Reading the interface of a minibinder for an ester cyclase

The target is an ester cyclase from Actinomycetota, possibly a single domain of the full protein.

Target sequence: MSDYKALVQEMFRAIAAGGDVDAAVDRYLAEDFVEHEEIPGMDNTRDTPRQLFTMMQTAISDFHVDVHDLIQEGDKVVARVSFVGTHTDEFMGIPARGNPVSINAIDVLQFRGDQCVAHWGVMDMADALAQMGAGPPA

Starting binder, a 70-residue minibinder: SFERLMKDFEEKAKEIVKEAKEAGATPEAKAKAKEKLEELYDYVYKQTTRAQASELAWAYLFAMKLVSDL

Predicted structure:
């Protein structure tokens, strides 16, 4: 039985501060990877996680992923995580105010061999924006 | 409905980005556009449920990035 949970941990470690996001995408995401999370202005390929994690790594100092839960069933892993660090450079037009940031997310990742072929997920971006000082909640 | 709220947000956000572009995309025009986008986000957010807030937040971020990329 394949341990896809270990692969998920490796993937998240590979995109942390100092990591090479392009190399991580090439190694861990299949060429036919499908991104099912719809993010405006981004497509449904592995280019989407490449762009997103590059932006996070650039904008967030000490960027890393805290893994809270990993649950495997068959070829899928459900991960409950936070994307964490300090907001020190512009993120998607939001100026940096030096605030700590922790973006909660649930991810579902499907594997084929040692590569991820699909991702579904949600991120609590309204809370993240509030942490960055960029509007609600109140 | 939430679909109507999102459509209204997107239409108004497009107008705000267009105004900044037509004003020459100066730092001042971009700053004003970002202020208007934040005000629009705040206004529409108050009309959403928690389940809807993530989609709105991404649409707001996309518009902010468009302004920055001008």

The site combines helical residues such as L52, M125 and L129, strand residues V122 and M123, and loops around P40, M92 and P136. Much of it is nonpolar, with acidic groups at E90 and D124. The binder faces it with helices 2 and 3.

All structures and outcomes here are computed, not measured, with each effect found by comparing predicted interfaces. Every design edits the parent sequence, meaning the best one so far, and is judged against it.

1. Would F62K be considered an affinity-maturing edit? Yes, it is predicted to mature affinity. In binder helix 3, F62 lies against the target's P40 and G41, whereas lysine keeps only P40. The binder's Y45 also loses target P137. These reduced contacts do not explain the gain, but F62K enters the parent sequence.

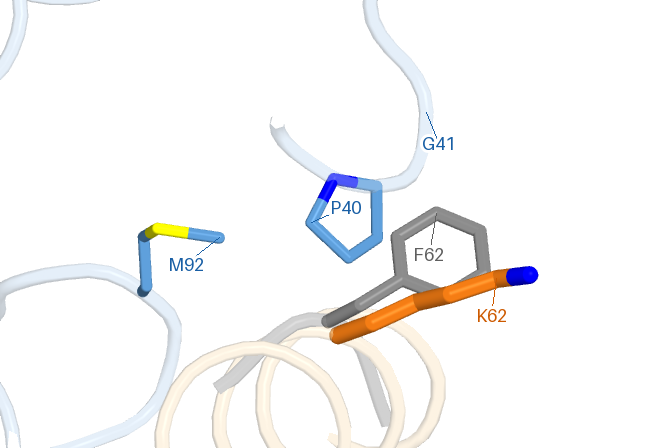
F62K beside target P40, G41 and M92, with the old side chain in gray, the new one in orange and target residues in blue. Only one of the repeated predictions is pictured each time, with dashes for its possible hydrogen bonds; some don't hold up in repeat predictions, and the text doesn't count them.

2. Would a design with T49N and K62F be preferred over the parent sequence? Yes, it is predicted to bind better. Restoring phenylalanine recovers target G41, while binder loop position 49 has no stable target contact with either residue. This design is simply the start plus T49N, so asparagine appears to help indirectly, perhaps by shaping the loop before helix 3. Both edits carry forward.

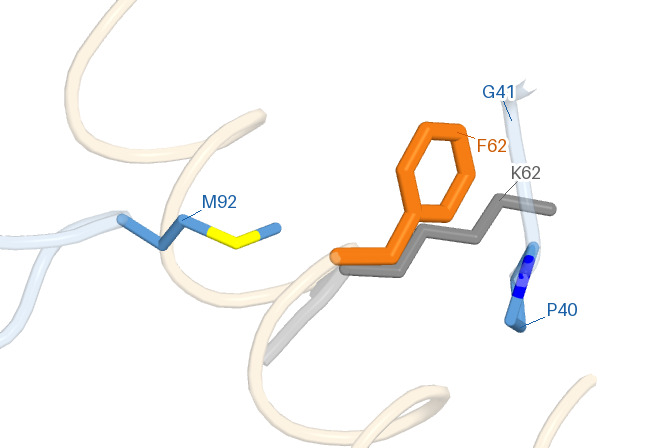
K62F near target P40, G41 and M92.

3. What is the likely effect of E38F with S54P? Likely a loss in predicted binding. In helix 2, F38 settles against target A134 and G135, which glutamate only grazed. In helix 3, P54 touches target V122 but gives up serine's hydrogen bonds to the backbone of M123, M125 and A126. The binder's D42 and W58 also lose target P136 and P40, respectively. Either edit could be responsible, and neither is kept.

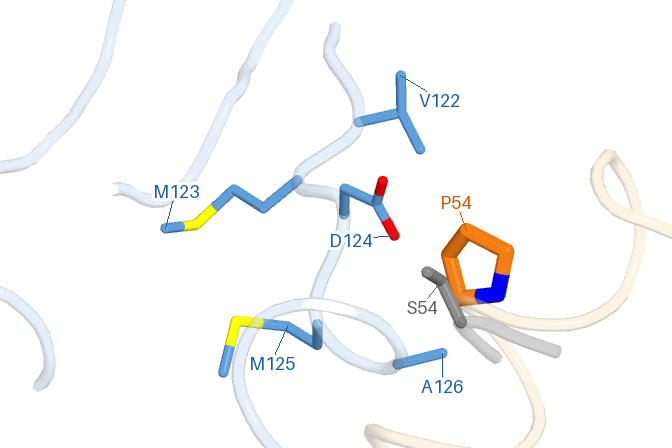
S54P beside target V122 through A126.

4. Would Y45L with W58F help or hurt the interaction? Hurt, and badly, in the prediction. In the parent sequence, Y45 rests on target P136, and W58 spans target I39, P40, L52, M92 and M125. The edited binder cannot be placed reliably, so its contacts are unknown. Phenylalanine may be too small to replace tryptophan across that nonpolar surface, although Y45L could contribute too.

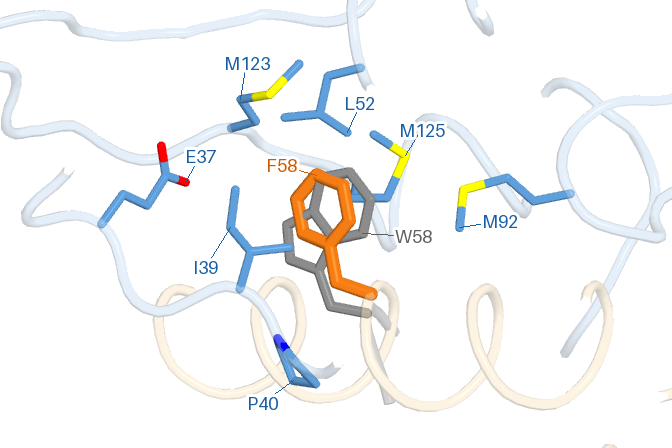
W58F among target I39, P40, L52, M92 and M125.

5. Does K34Y with E38I leave affinity intact? No, predicted affinity drops sharply. In helix 2, K34 lies against target G93 and hydrogen-bonds to its backbone, but tyrosine hardly reaches it. I38 makes no lasting contact. The binder's Y41, Y60 and M64 lose target L129, I94 and G93, respectively, suggesting that the pair loosens the fit well beyond the edited positions.

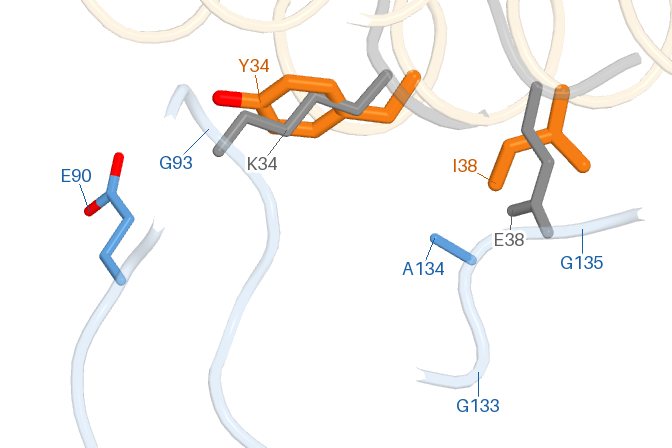
K34Y and E38I near target E90, G93, A134 and G135.

6. In which direction does Y45W with K65Y push binding? Steeply downward, by prediction. W45 adds target A126 and P137 to P136. In helix 3, Y65 keeps target M92, adds M55 and forms a backbone-to-backbone hydrogen bond with M92. However, the binder's Y41 loses target L129, D42 loses P136, and S54 loses its bond to M125. The larger rings may gain their contacts by displacing others.

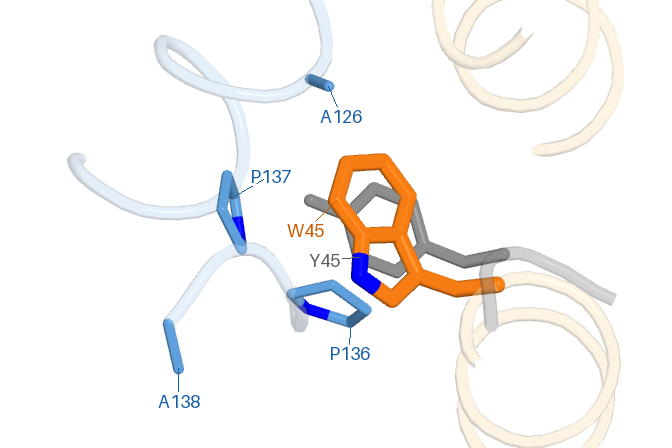
Y45W beside target A126, P136 and P137.

7. Would K34Y with L61F count as affinity maturation? No, the pair is predicted to erode affinity severely. Y34 again forfeits the hydrogen bond to target G93. In helix 3, L61 nestles among target F91, M92, I94 and L129, and phenylalanine extends this to M125 and M132. Meanwhile, binder S54 loses its bond to target A126, and Y60 loses I94. Crowding is plausible, but the edits cannot be separated here.

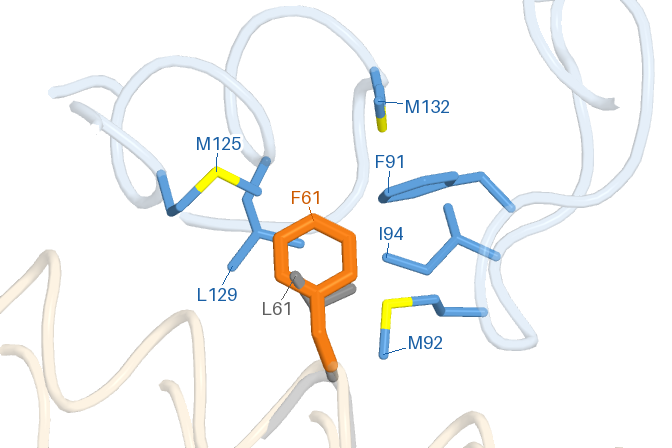
L61F among target F91, M92, I94, M125, L129 and M132.

8. Would a design with L61I and K65R engage the target better? No, the parent sequence is expected to bind far better. I61 reaches target M125 but loses F91 and I94. R65 stays against target M92 and adds a backbone-to-backbone hydrogen bond there. Isoleucine branches closer to the backbone than leucine and may fit this patch poorly, though arginine's share of the loss is unknown.

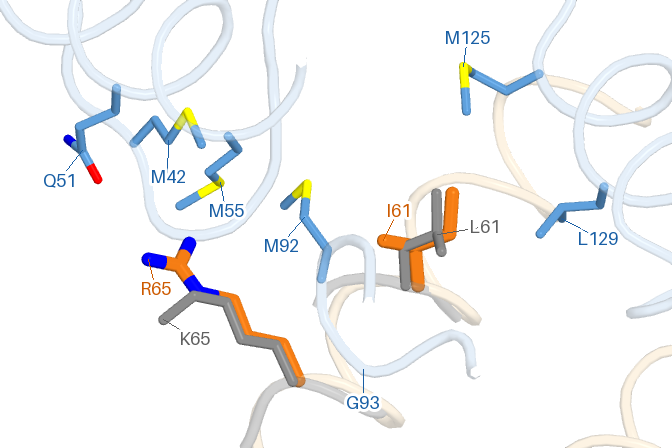
L61I and K65R near target M55, M92, M125 and L129.

9. What is the likely effect of W58I with L61A? Likely a large loss in predicted binding. The model finds no dependable arrangement for the complex. Both edits shrink helix 3 side chains that cover the target's nonpolar surface, from I39 and P40 across to I94 and L129. Together they probably leave too little to bury against it.

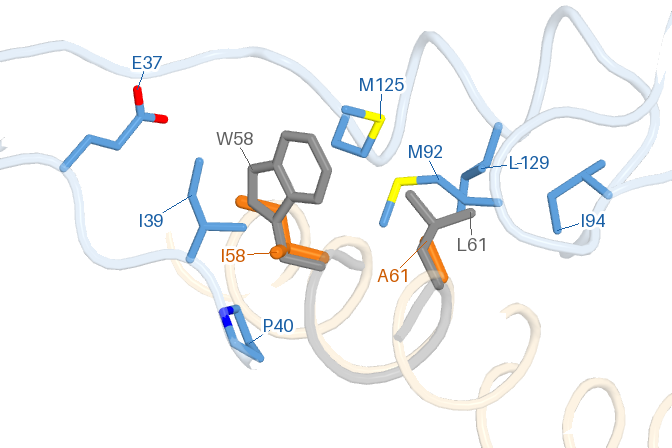
W58I and L61A near target I39, P40, M92, I94 and L129.

10. Would A59K with Y60N help or hurt? They are predicted to hurt. Binder position 59 only skims target P40 as either residue. Y60 covers target I94 and L129, whereas the small, polar asparagine just brushes L129. New salt bridges, from binder K34 to target E90 and binder E38 to target R97, apparently fail to compensate. The lost ring is the likelier cause, though it is not tested alone.

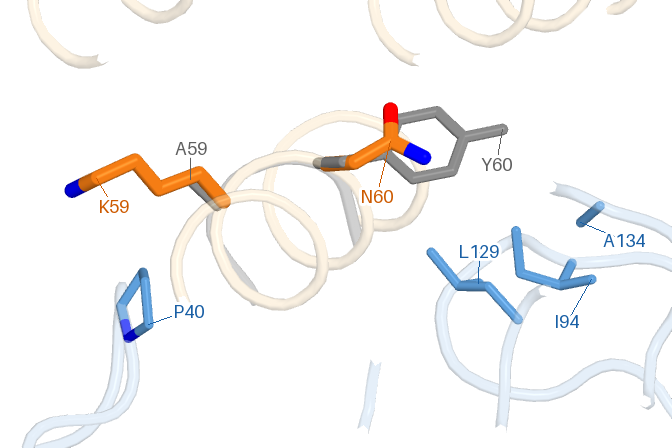
Y60N and A59K near target P40, I94 and L129.

11. Does L61W leave affinity intact? No, computed affinity falls a long way. Like phenylalanine, tryptophan keeps leucine's partners and adds target M125 and M132, yet binder S54 loses its backbone bonds to target M125 and A126. This lone edit shows that touching more residues need not help. A bulky ring here probably pries helix 3 out of position.

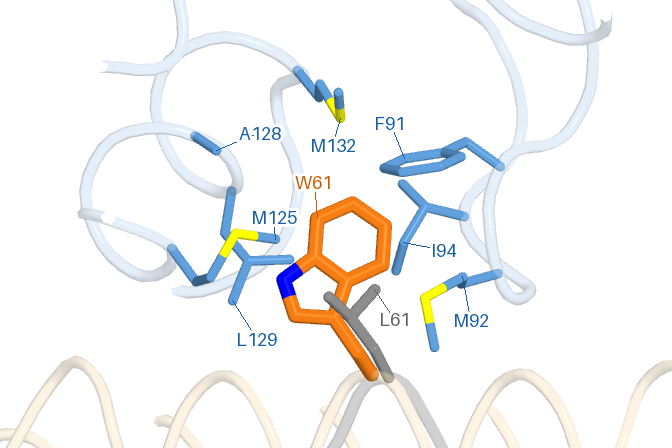
L61W among target F91, M92, I94, M125, L129 and M132.

12. In which direction does D42G with A57L push binding? Far downward, the model predicts. Glycine gives up the contact with target P136 and may destabilize helix 2. In helix 3, leucine meets the same target residues as alanine, M125, A126 and L129, so its bulk finds no new partner. Binder Y41 loses target L129 and G135, and R50 loses its salt bridge to D124. Leucine may act as a wedge, though glycine could share the blame.

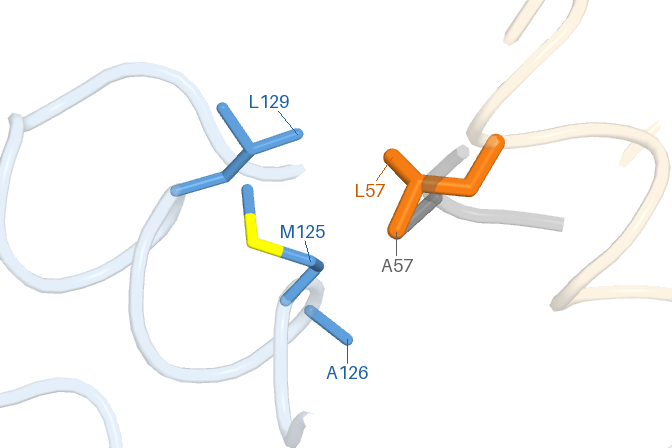
A57L against target M125, A126 and L129.

13. Would A57P be considered an affinity-maturing edit? No, it is predicted to erode affinity heavily. Alanine fits against target M125, A126 and L129, but with proline no trustworthy complex emerges. Proline lacks the backbone hydrogen that a helix needs, so it probably distorts helix 3 right beside W58.

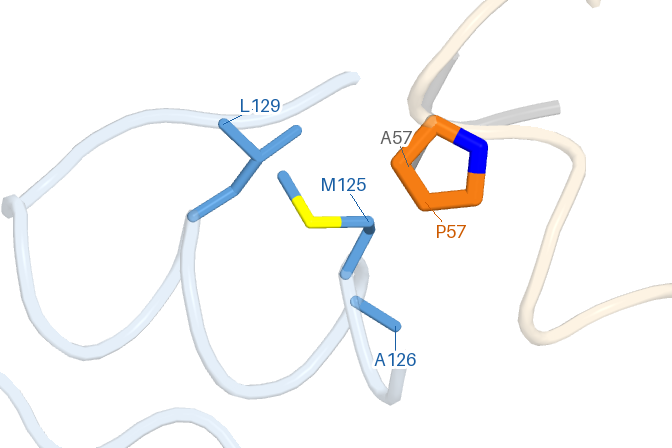
A57P beside target M125, A126 and L129.

14. Would a design with M64R and K65N be preferred? No, the parent sequence is predicted to bind much better. R64 keeps methionine's contacts with target G93 and I94, and N65 still touches M92. Arginine also hydrogen-bonds to the G93 backbone, while binder K34 loses its own bond there and Y41 loses G135. The bond may merely change hands, at the price of placing charge beside nonpolar I94, but neither edit is isolated.

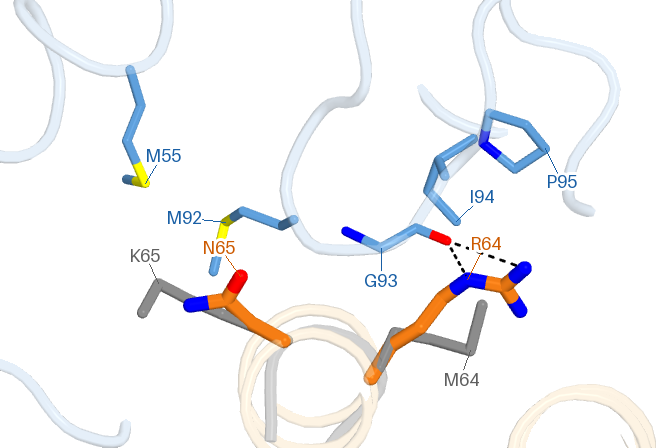
M64R and K65N along target M92, G93 and I94.

15. What is the likely effect of Y45F with S54R? Likely a gain in predicted binding. F45 keeps a ring against target P136 and adds P137. R54 trades serine's backbone hydrogen bonds for contact with target V122 and D124, so those bonds appear dispensable. Its positive charge may suit the acidic D124, although no salt bridge between them is seen. Binder L61 also gains target M125, and K34 forms a salt bridge with E90. The edits share the credit and both enter the parent sequence.

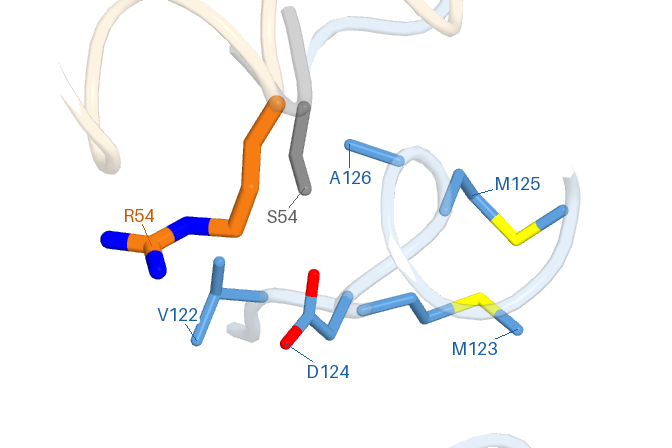
S54R beside target V122 through A126.

16. Would E38D with M64I help or hurt? Hurt greatly, according to the prediction. In the parent sequence, E38 only grazes target G133 and A134, while M64 lies along G93 and I94. The new design has no reliable bound position. Stiff, branched isoleucine may not follow the target loop as methionine does, and aspartate is a poorer helix former than glutamate, so either could matter.

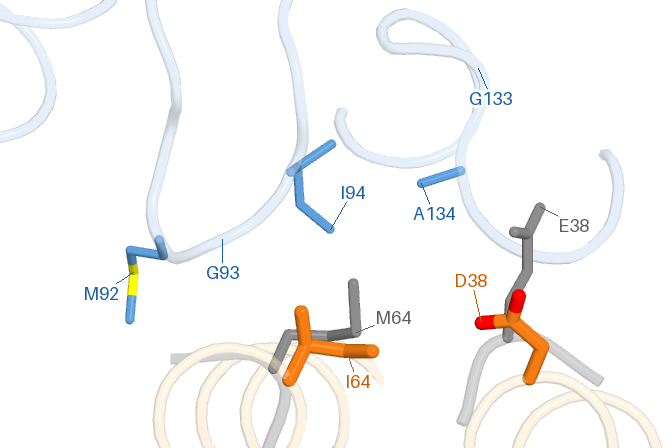
M64I and E38D near target G93, I94, G133 and A134.

The best design overall is design 15, which differs from the start by Y45F, T49N and S54R. It is predicted to bind far better than the start, with a confidently modelled interface.

Final binder: SFERLMKDFEEKAKEIVKEAKEAGATPEAKAKAKEKLEELYDYVFKQTNRAQARELAWAYLFAMKLVSDL

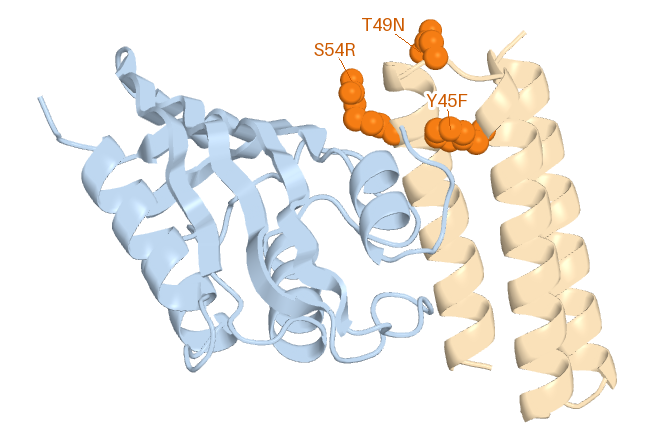
The whole final complex, with the target in pale blue, the binder in pale orange and side chains that differ from the start as orange spheres.

For this target, the predictions favor a closely fitted nonpolar face on binder helix 3. That means a large tryptophan at 58 reaching target I39, P40, L52 and M92, a leucine at 61 among F91, I94 and L129, and a small alanine at 57 against M125 and A126. Binder Y60 and a flexible M64 cover target I94, while position 62 tolerates phenylalanine or lysine.

Around that core, the predictions favor binder Y41 and F45 against the target's P136 loop, K34 by E90 and G93, R50 and R54 near D124, K65 against M92, and asparagine in the loop at 49. Many of these preferences rest on paired edits and remain tentative. The clearest things to avoid are proline at 57 and tryptophan at 61, and the predictions also argue against shrinking W58 or Y60, or adding bulk that displaces neighboring contacts.